# Side-chain swaps in a minibinder against a bacterial PilZ domain-containing protein

Target sequence: MKEERRFPRASINTQYCLIGDRGGARGKAKNISPVGVFVHTGESMHVGDRVQINVHLPQYHGSVVSRAEVVWICPKHESCGDQGVGLKWIELSRSDVFRLDNFVRHYQEA

Starting binder: MVKKLKTMLEFLESLYEEAKKSKYEELDFEGGAGVGIFLERKLGRVHPAFLPPPKKLQSKKTVLKMYRKAIKAMKEIIAEEEAKQ

The predicted pose of the binder on its target:
Amino acid sequence: MKEERRFPRASINTQYCLIGDRGGARGKAKNISPVGVFVHTGESMHVGDRVQINVHLPQYHGSVVSRAEVVWICPKHESCGDQGVGLKWIELSRSDVFRLDNFVRHYQEA
Amino acid sequence: MVKKLKTMLEFLESLYEEAKKSKYEELDFEGGAGVGIFLERKLGRVHPAFLPPPKKLQSKKTVLKMYRKAIKAMKEIIAEEEAKQ
């Protein structure tokens, strides 16, 4: 028997915009969960950077606007498809947690 | 500040183009309303062009009009901020 220790993620390819102390970035969000989001960016970022991010969700699922923190960086030539950063949500609202959990459980990439 | 606002403008423009290409008859404006939240946090003010509509889903025509108004408003905000520099 194995215990579930990670939230499932949905694969997406939607727009995001983030704003941090170094300025802003935009591009494509590639996966999302109630714990965080992975985005492609050409901007230099560092683990521990705190940002505010707006992630558009596909097909009437709206957007998630939240604070987030960079928790890992994926270089361009790794398995993440392109240069990107993994972000964890900071104090994601309860309603957004429910909405993202619902989205991840029911979303099927078209 | 201006660089951040320009990134927000580019985001709005990208969402507008996606809305134009959408095959759905109804769309939401939550991406645009999310930029309104960024503006409120950065400038301390609510801007009418970014307010969420009463109903989440609006006709494609209405959402395209909302994005055009939001893009115009963002360009005006950028011009105002550039004038302060």

All structures and binding outcomes were computed, not measured.

## 1. E10R+L27W+G34S+V35I

Binder E10 lay against target R26 and loop residue L27 grazed target Y60, while G34 and V35 in helix 2 skirted target N54. Here the four swaps sharply lowered predicted binding, and the starting design remained the parent sequence. The mutant had no reliable docked position. Charge repulsion from target R26 or crowding beside the strands could have contributed, but no swap was isolated.

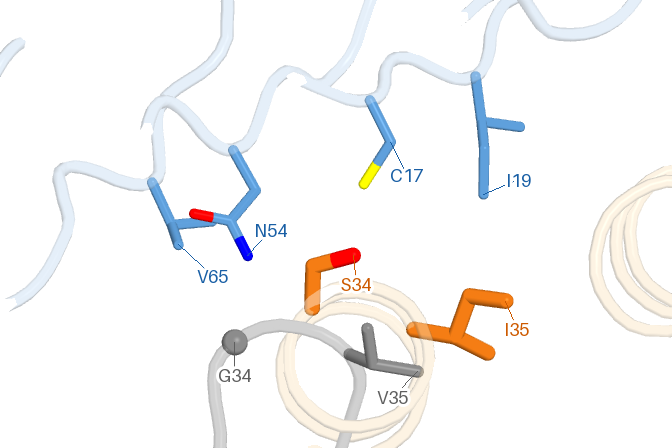
G34S and V35I near target N54 and V65, with old side chains gray, new ones orange and target residues blue. Dashes in these pictures mark polar contacts in a single prediction; a bond that most other predictions lack is treated as absent in the text.

## 2. F38Y

Binder F38, in helix 2, covered target strand residues C17, I19, Q52, I53, N54 and V65. With F38Y, binding was expected to be far poorer, and the swap was dropped. No dependable complex emerged. The added hydroxyl probably lacked room or a hydrogen-bond partner in this partly nonpolar patch.

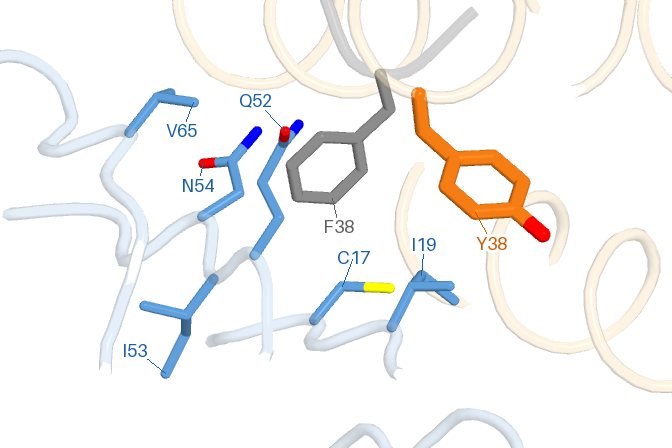
F38Y among target C17, I19, Q52, N54 and V65.

## 3. F38L+K42L+P54K+L57N

Binder F38 covered that same patch and K42 touched target I19. In the binder's following loop, P54 had no lasting contact and L57 met target Y60. The modeled complex suggested that these swaps tightened binding, so the mutant became the parent sequence.

Binder L38 rested on target I19, Q52 and N54, L42 on I19, and N57 on Y60, while K54 stayed free. Binder S14 gained hydrogen bonds to target Q15. Two leucines may have suited the nonpolar I19, although the gain belonged to the four swaps together.

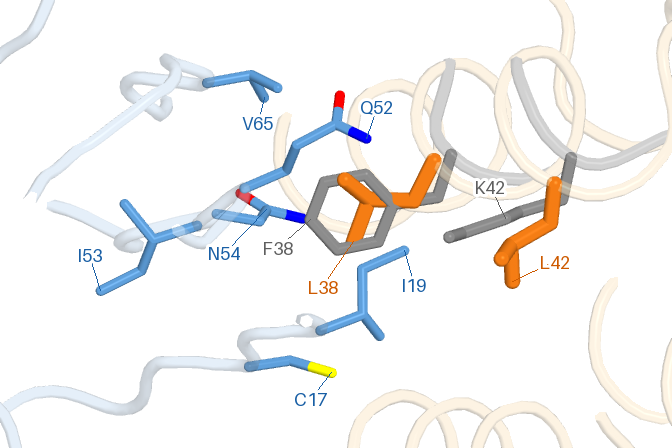
F38L and K42L beside target I19, Q52 and N54.

## 4. T7D

Binder T7, in helix 1, lay along target G24, A25 and R26. Here T7D raised predicted binding and was carried forward. D7 hydrogen-bonded to the backbone of target A25 and stayed against R26, whose positive charge may have suited the carboxylate. Elsewhere, binder K3 gained a salt bridge with target E43 and binder E18 a hydrogen bond to target H56, so the benefit may have been partly indirect.

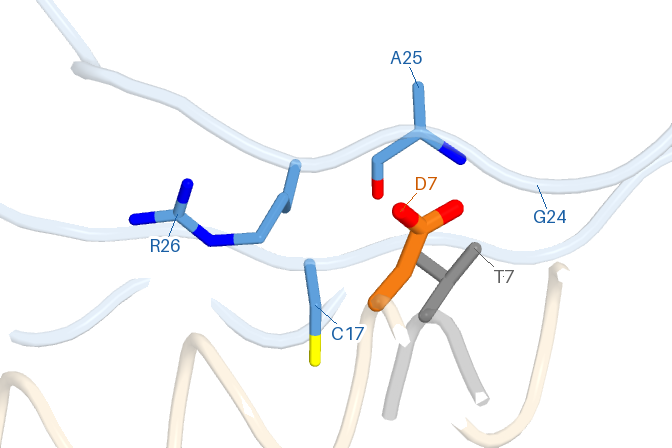
T7D beside target G24, A25 and R26.

## 5. K4I+F11P+E25N+E26D

In the binder's helix 1, K4 touched target I19 and G23, and F11 spanned target Q15, Y16, C17, N54 and H56. Binder loop residues E25 and E26 only brushed target Y60. With these swaps, binding was likely to be much weaker, and the parent sequence stood.

Binder I4 added contact with target G24, but P11 reached only C17 and both loop residues lost touch. Proline was the likeliest culprit, since it removed a broad ring and tends to disrupt helices, though it was not tested alone.

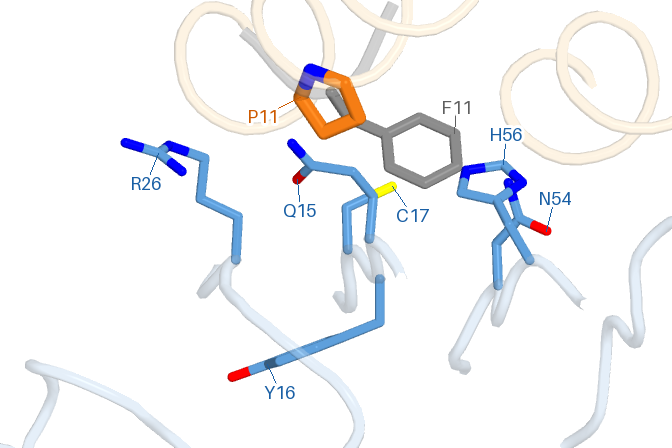
F11P facing target Q15, Y16, C17, N54 and H56.

## 6. D7I

Binder D7 hydrogen-bonded to the backbone of target A25 and leaned on R26. The modeled complex suggested that D7I left binding about unchanged, and D7 was retained. I7 lay across target G24, A25 and R26. The binder's K3 salt bridge and E18 hydrogen bond disappeared, while its K4 and M8 regained contacts with target G20 and I19, respectively. Nonpolar packing apparently compensated for the polar links, so charge at position 7 was not essential.

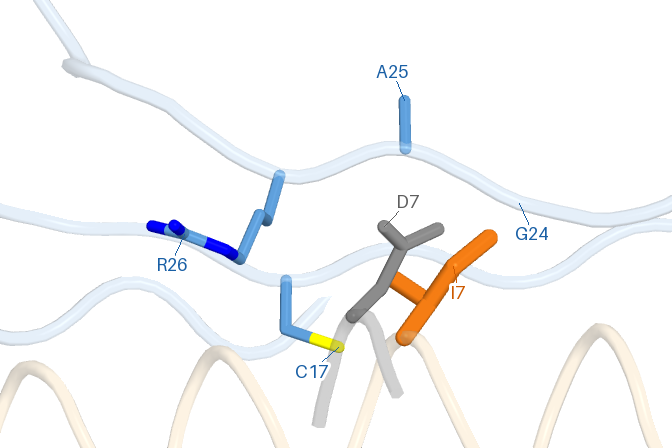
D7I against target G24, A25 and R26.

## 7. G34S

Binder G34 sat in helix 2, just within reach of target N54 and V65. Here G34S alone greatly reduced predicted binding and was discarded. The mutant could not be placed on the target with confidence. Glycine probably let the helix approach the strands too closely for even a small side chain, which could suffice to explain mutant 1.

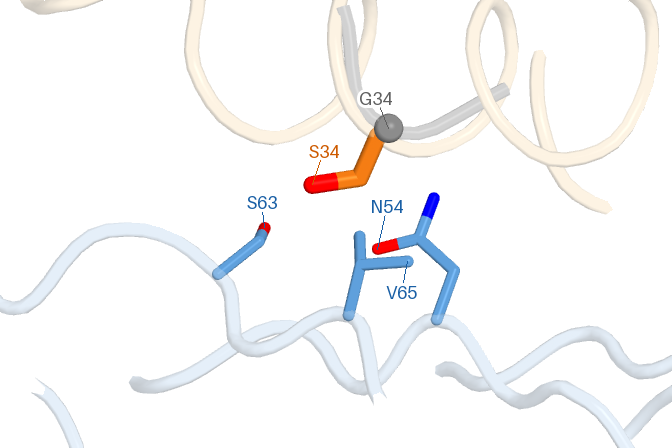
G34S overlaid on the earlier design's pose, near target N54, S63 and V65.

## 8. E30D

Binder E30, in helix 2, touched target G62 and S63, hydrogen-bonded to the S63 backbone and formed a salt bridge with R99. With E30D, binding was expected to be comparable, and the parent sequence was kept. The shorter D30 preserved the contacts with target G62 and S63 but lost the salt bridge, suggesting that reaching R99 mattered little.

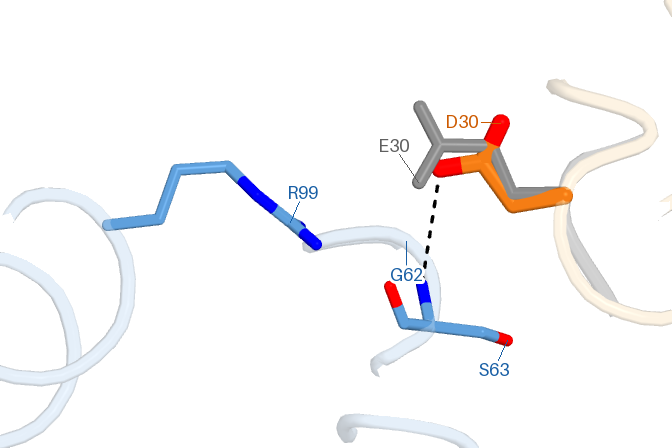
E30D near target G62, S63 and R99.

## 9. R41H

Binder R41, in helix 2, lay against target I19 and Q52. The modeled complex suggested that R41H loosened binding, so it was not adopted. H41 touched only target I19. Histidine, shorter and mostly uncharged, may have been unable to replace arginine's polar tip near Q52.

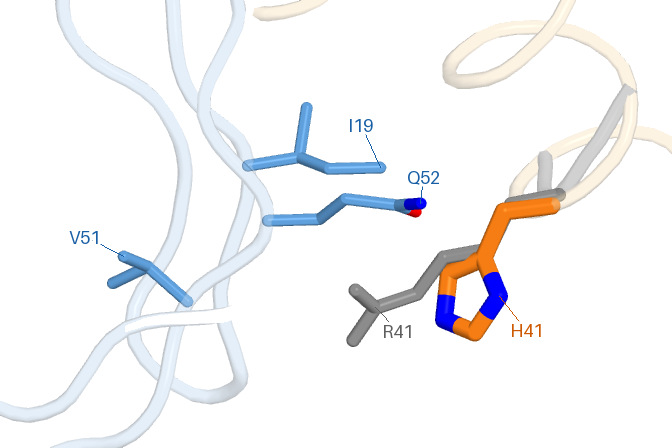
R41H beside target I19, V51 and Q52.

## 10. R41M

This swap again replaced the binder arginine touching target I19 and Q52. Here R41M lowered predicted binding steeply, and R41 stayed. M41 kept both contacts, so lost packing did not explain the drop. Arginine's charge or hydrogen-bonding ability may have mattered, as it had bonded to target Q52 in the starting design.

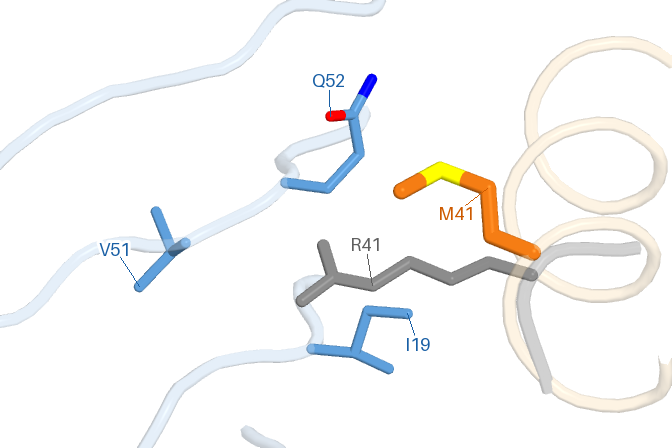
R41M beside target I19, V51 and Q52.

## 11. L38M

In the parent sequence, binder L38 contacted target C17, L18, I19, Q52 and N54. With L38M, binding was likely to be poorer, and the swap was set aside. M38 touched the same residues, but binder E18 lost its hydrogen bond to target H56 and binder R41 left target I19. Compact, branched leucine perhaps seated the helix better than flexible methionine did.

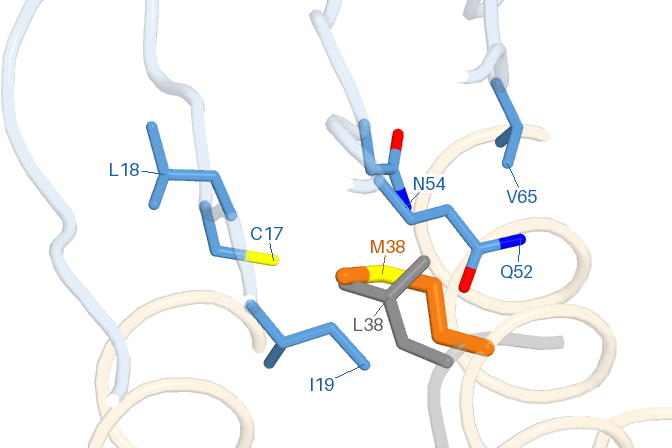
L38M among target C17, L18, I19, Q52 and N54.

## 12. Y24F+E25M+G34L+I37L

In the binder's loop, Y24 rested on target Y60 and E25 grazed it. In helix 2, G34 lay near target N54 and V65, and I37 against V65. The modeled complex suggested that these swaps loosened binding severely, and none was kept. No trustworthy binding position was found. Given the serine result, leucine at 34 was the main suspect, leaving the other swaps unresolved.

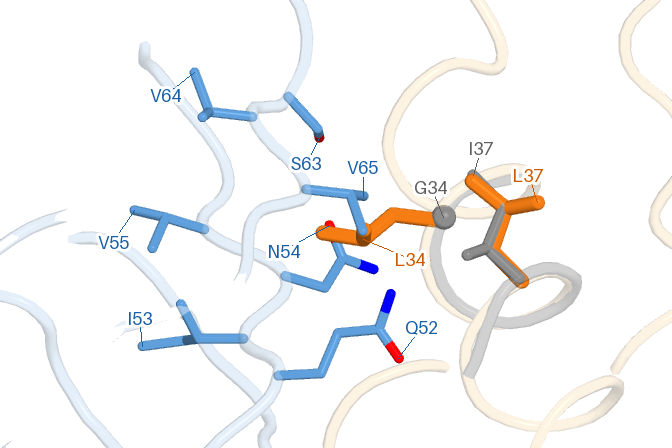
G34L and I37L overlaid on the earlier design's pose, near target N54, S63 and V65.

## 13. D7Y+G34H+V35Y+R41N

Binder D7 met target A25 and R26, G34 and V35 lightly touched target N54, and R41 lay on target I19 and Q52. Here the combination cut predicted binding heavily, and the parent sequence remained. The docking was too uncertain to assign contacts. Filling position 34 and removing R41 had each hurt separately, so the two tyrosines could not be judged.

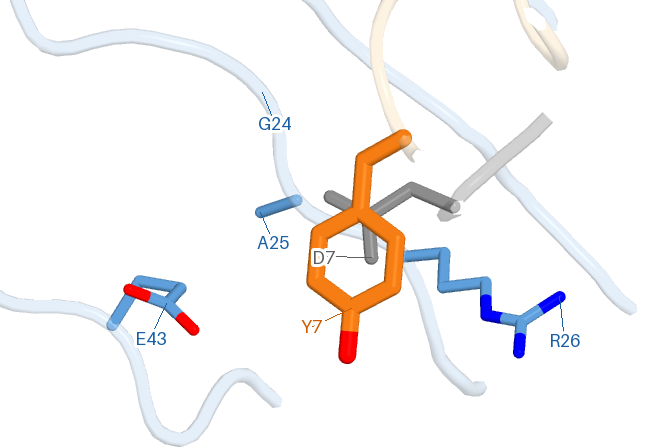
D7Y near target G24, A25, R26 and E43.

## 14. R41W

Binder R41, against target I19 and Q52, was exchanged for a large aromatic residue. With R41W, binding was expected to be far weaker, and arginine was retained. W41 touched both residues, but binder L42 lost target I19 and binder E30 no longer packed against target S63. Bulk may have nudged helix 2, and like histidine and methionine, tryptophan lacked arginine's flexible, charged end.

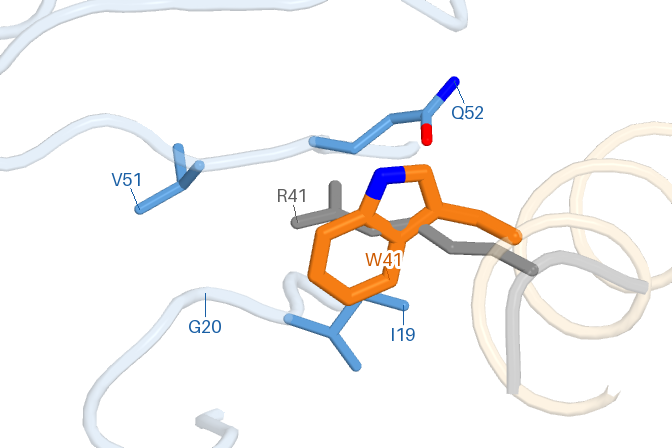
R41W beside target I19, G20, V51 and Q52.

## 15. E18K

Binder E18, in helix 1, hydrogen-bonded to target H56. The modeled complex suggested that E18K weakened binding greatly, so it was rejected. The mutant found no convincing placement. Because mutant 6 had lost the same hydrogen bond without a net cost, introducing a positive charge beside the histidine was the likelier problem.

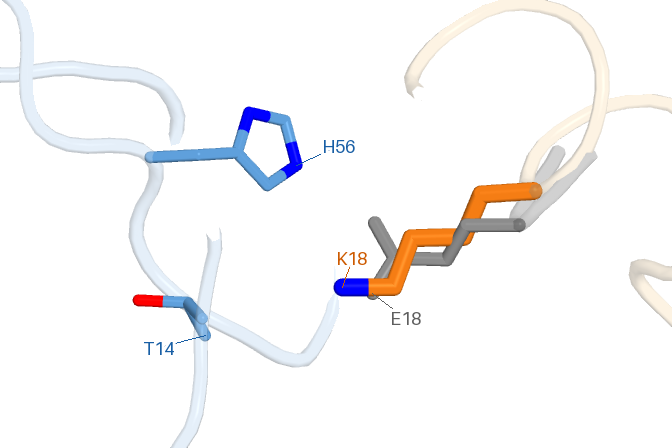
E18K near target T14 and H56.

## 16. Y24L

Binder loop residue Y24 rested against target Y60. Here Y24L raised predicted binding, and the mutant became the parent sequence. L24 only grazed target Y60, and binder S14 lost its hydrogen bond to target R26. These contacts did not explain the gain, but an aromatic ring at 24 appeared unnecessary.

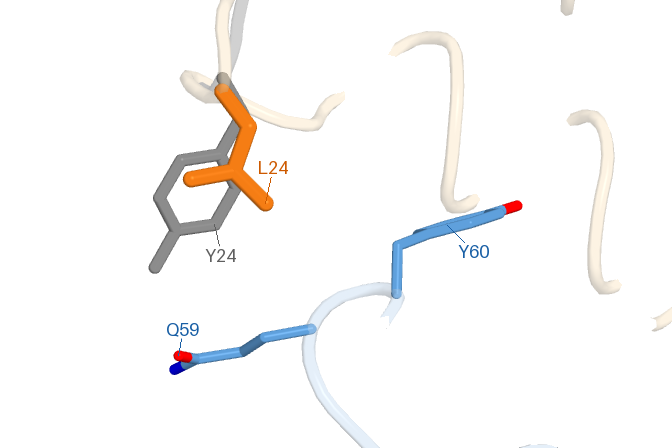
Y24L near target Q59 and Y60.

## What the predictions favored

Mutant 16 was the best design overall, carrying T7D+Y24L+F38L+K42L+P54K+L57N. It had a confidently modeled interface and was predicted to bind far better than the starting design.

Final binder: MVKKLKDMLEFLESLYEEAKKSKLEELDFEGGAGVGILLERLLGRVHPAFLPPKKKNQSKKTVLKMYRKAIKAMKEIIAEEEAKQ

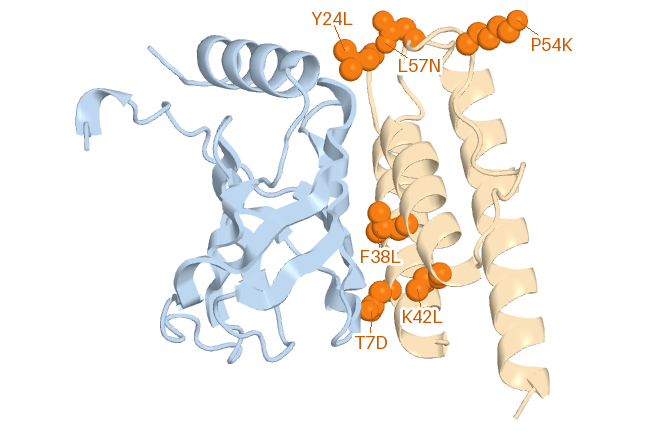
The final complex, with the target pale blue, the binder pale orange and side chains that differ from the start as orange spheres.

The predictions favored two helices laid across the target's strands. In the binder's helix 1, F11 spread its ring over target Q15, Y16, C17, N54 and H56, supported by S14 and L15. Binder E18 suited target H56, while K3 and E10 paired with target E43 and R26. Position 7 accepted aspartate or isoleucine about equally, and the following loop preferred leucine to tyrosine at 24.

In helix 2, the favored arrangement kept glycine at 34, with the backbone of G31 hydrogen-bonded to target N54 and S63. Either acidic residue served at binder position 30, and I37 covered target V65. Around target I19, the models favored arginine at 41 and leucines at 38 and 42, though both leucines arrived within a group of swaps.

The changes to avoid in the binder were a side chain at 34, tyrosine or methionine at 38, histidine, methionine or tryptophan at 41, lysine at 18 and, less certainly, proline at 11.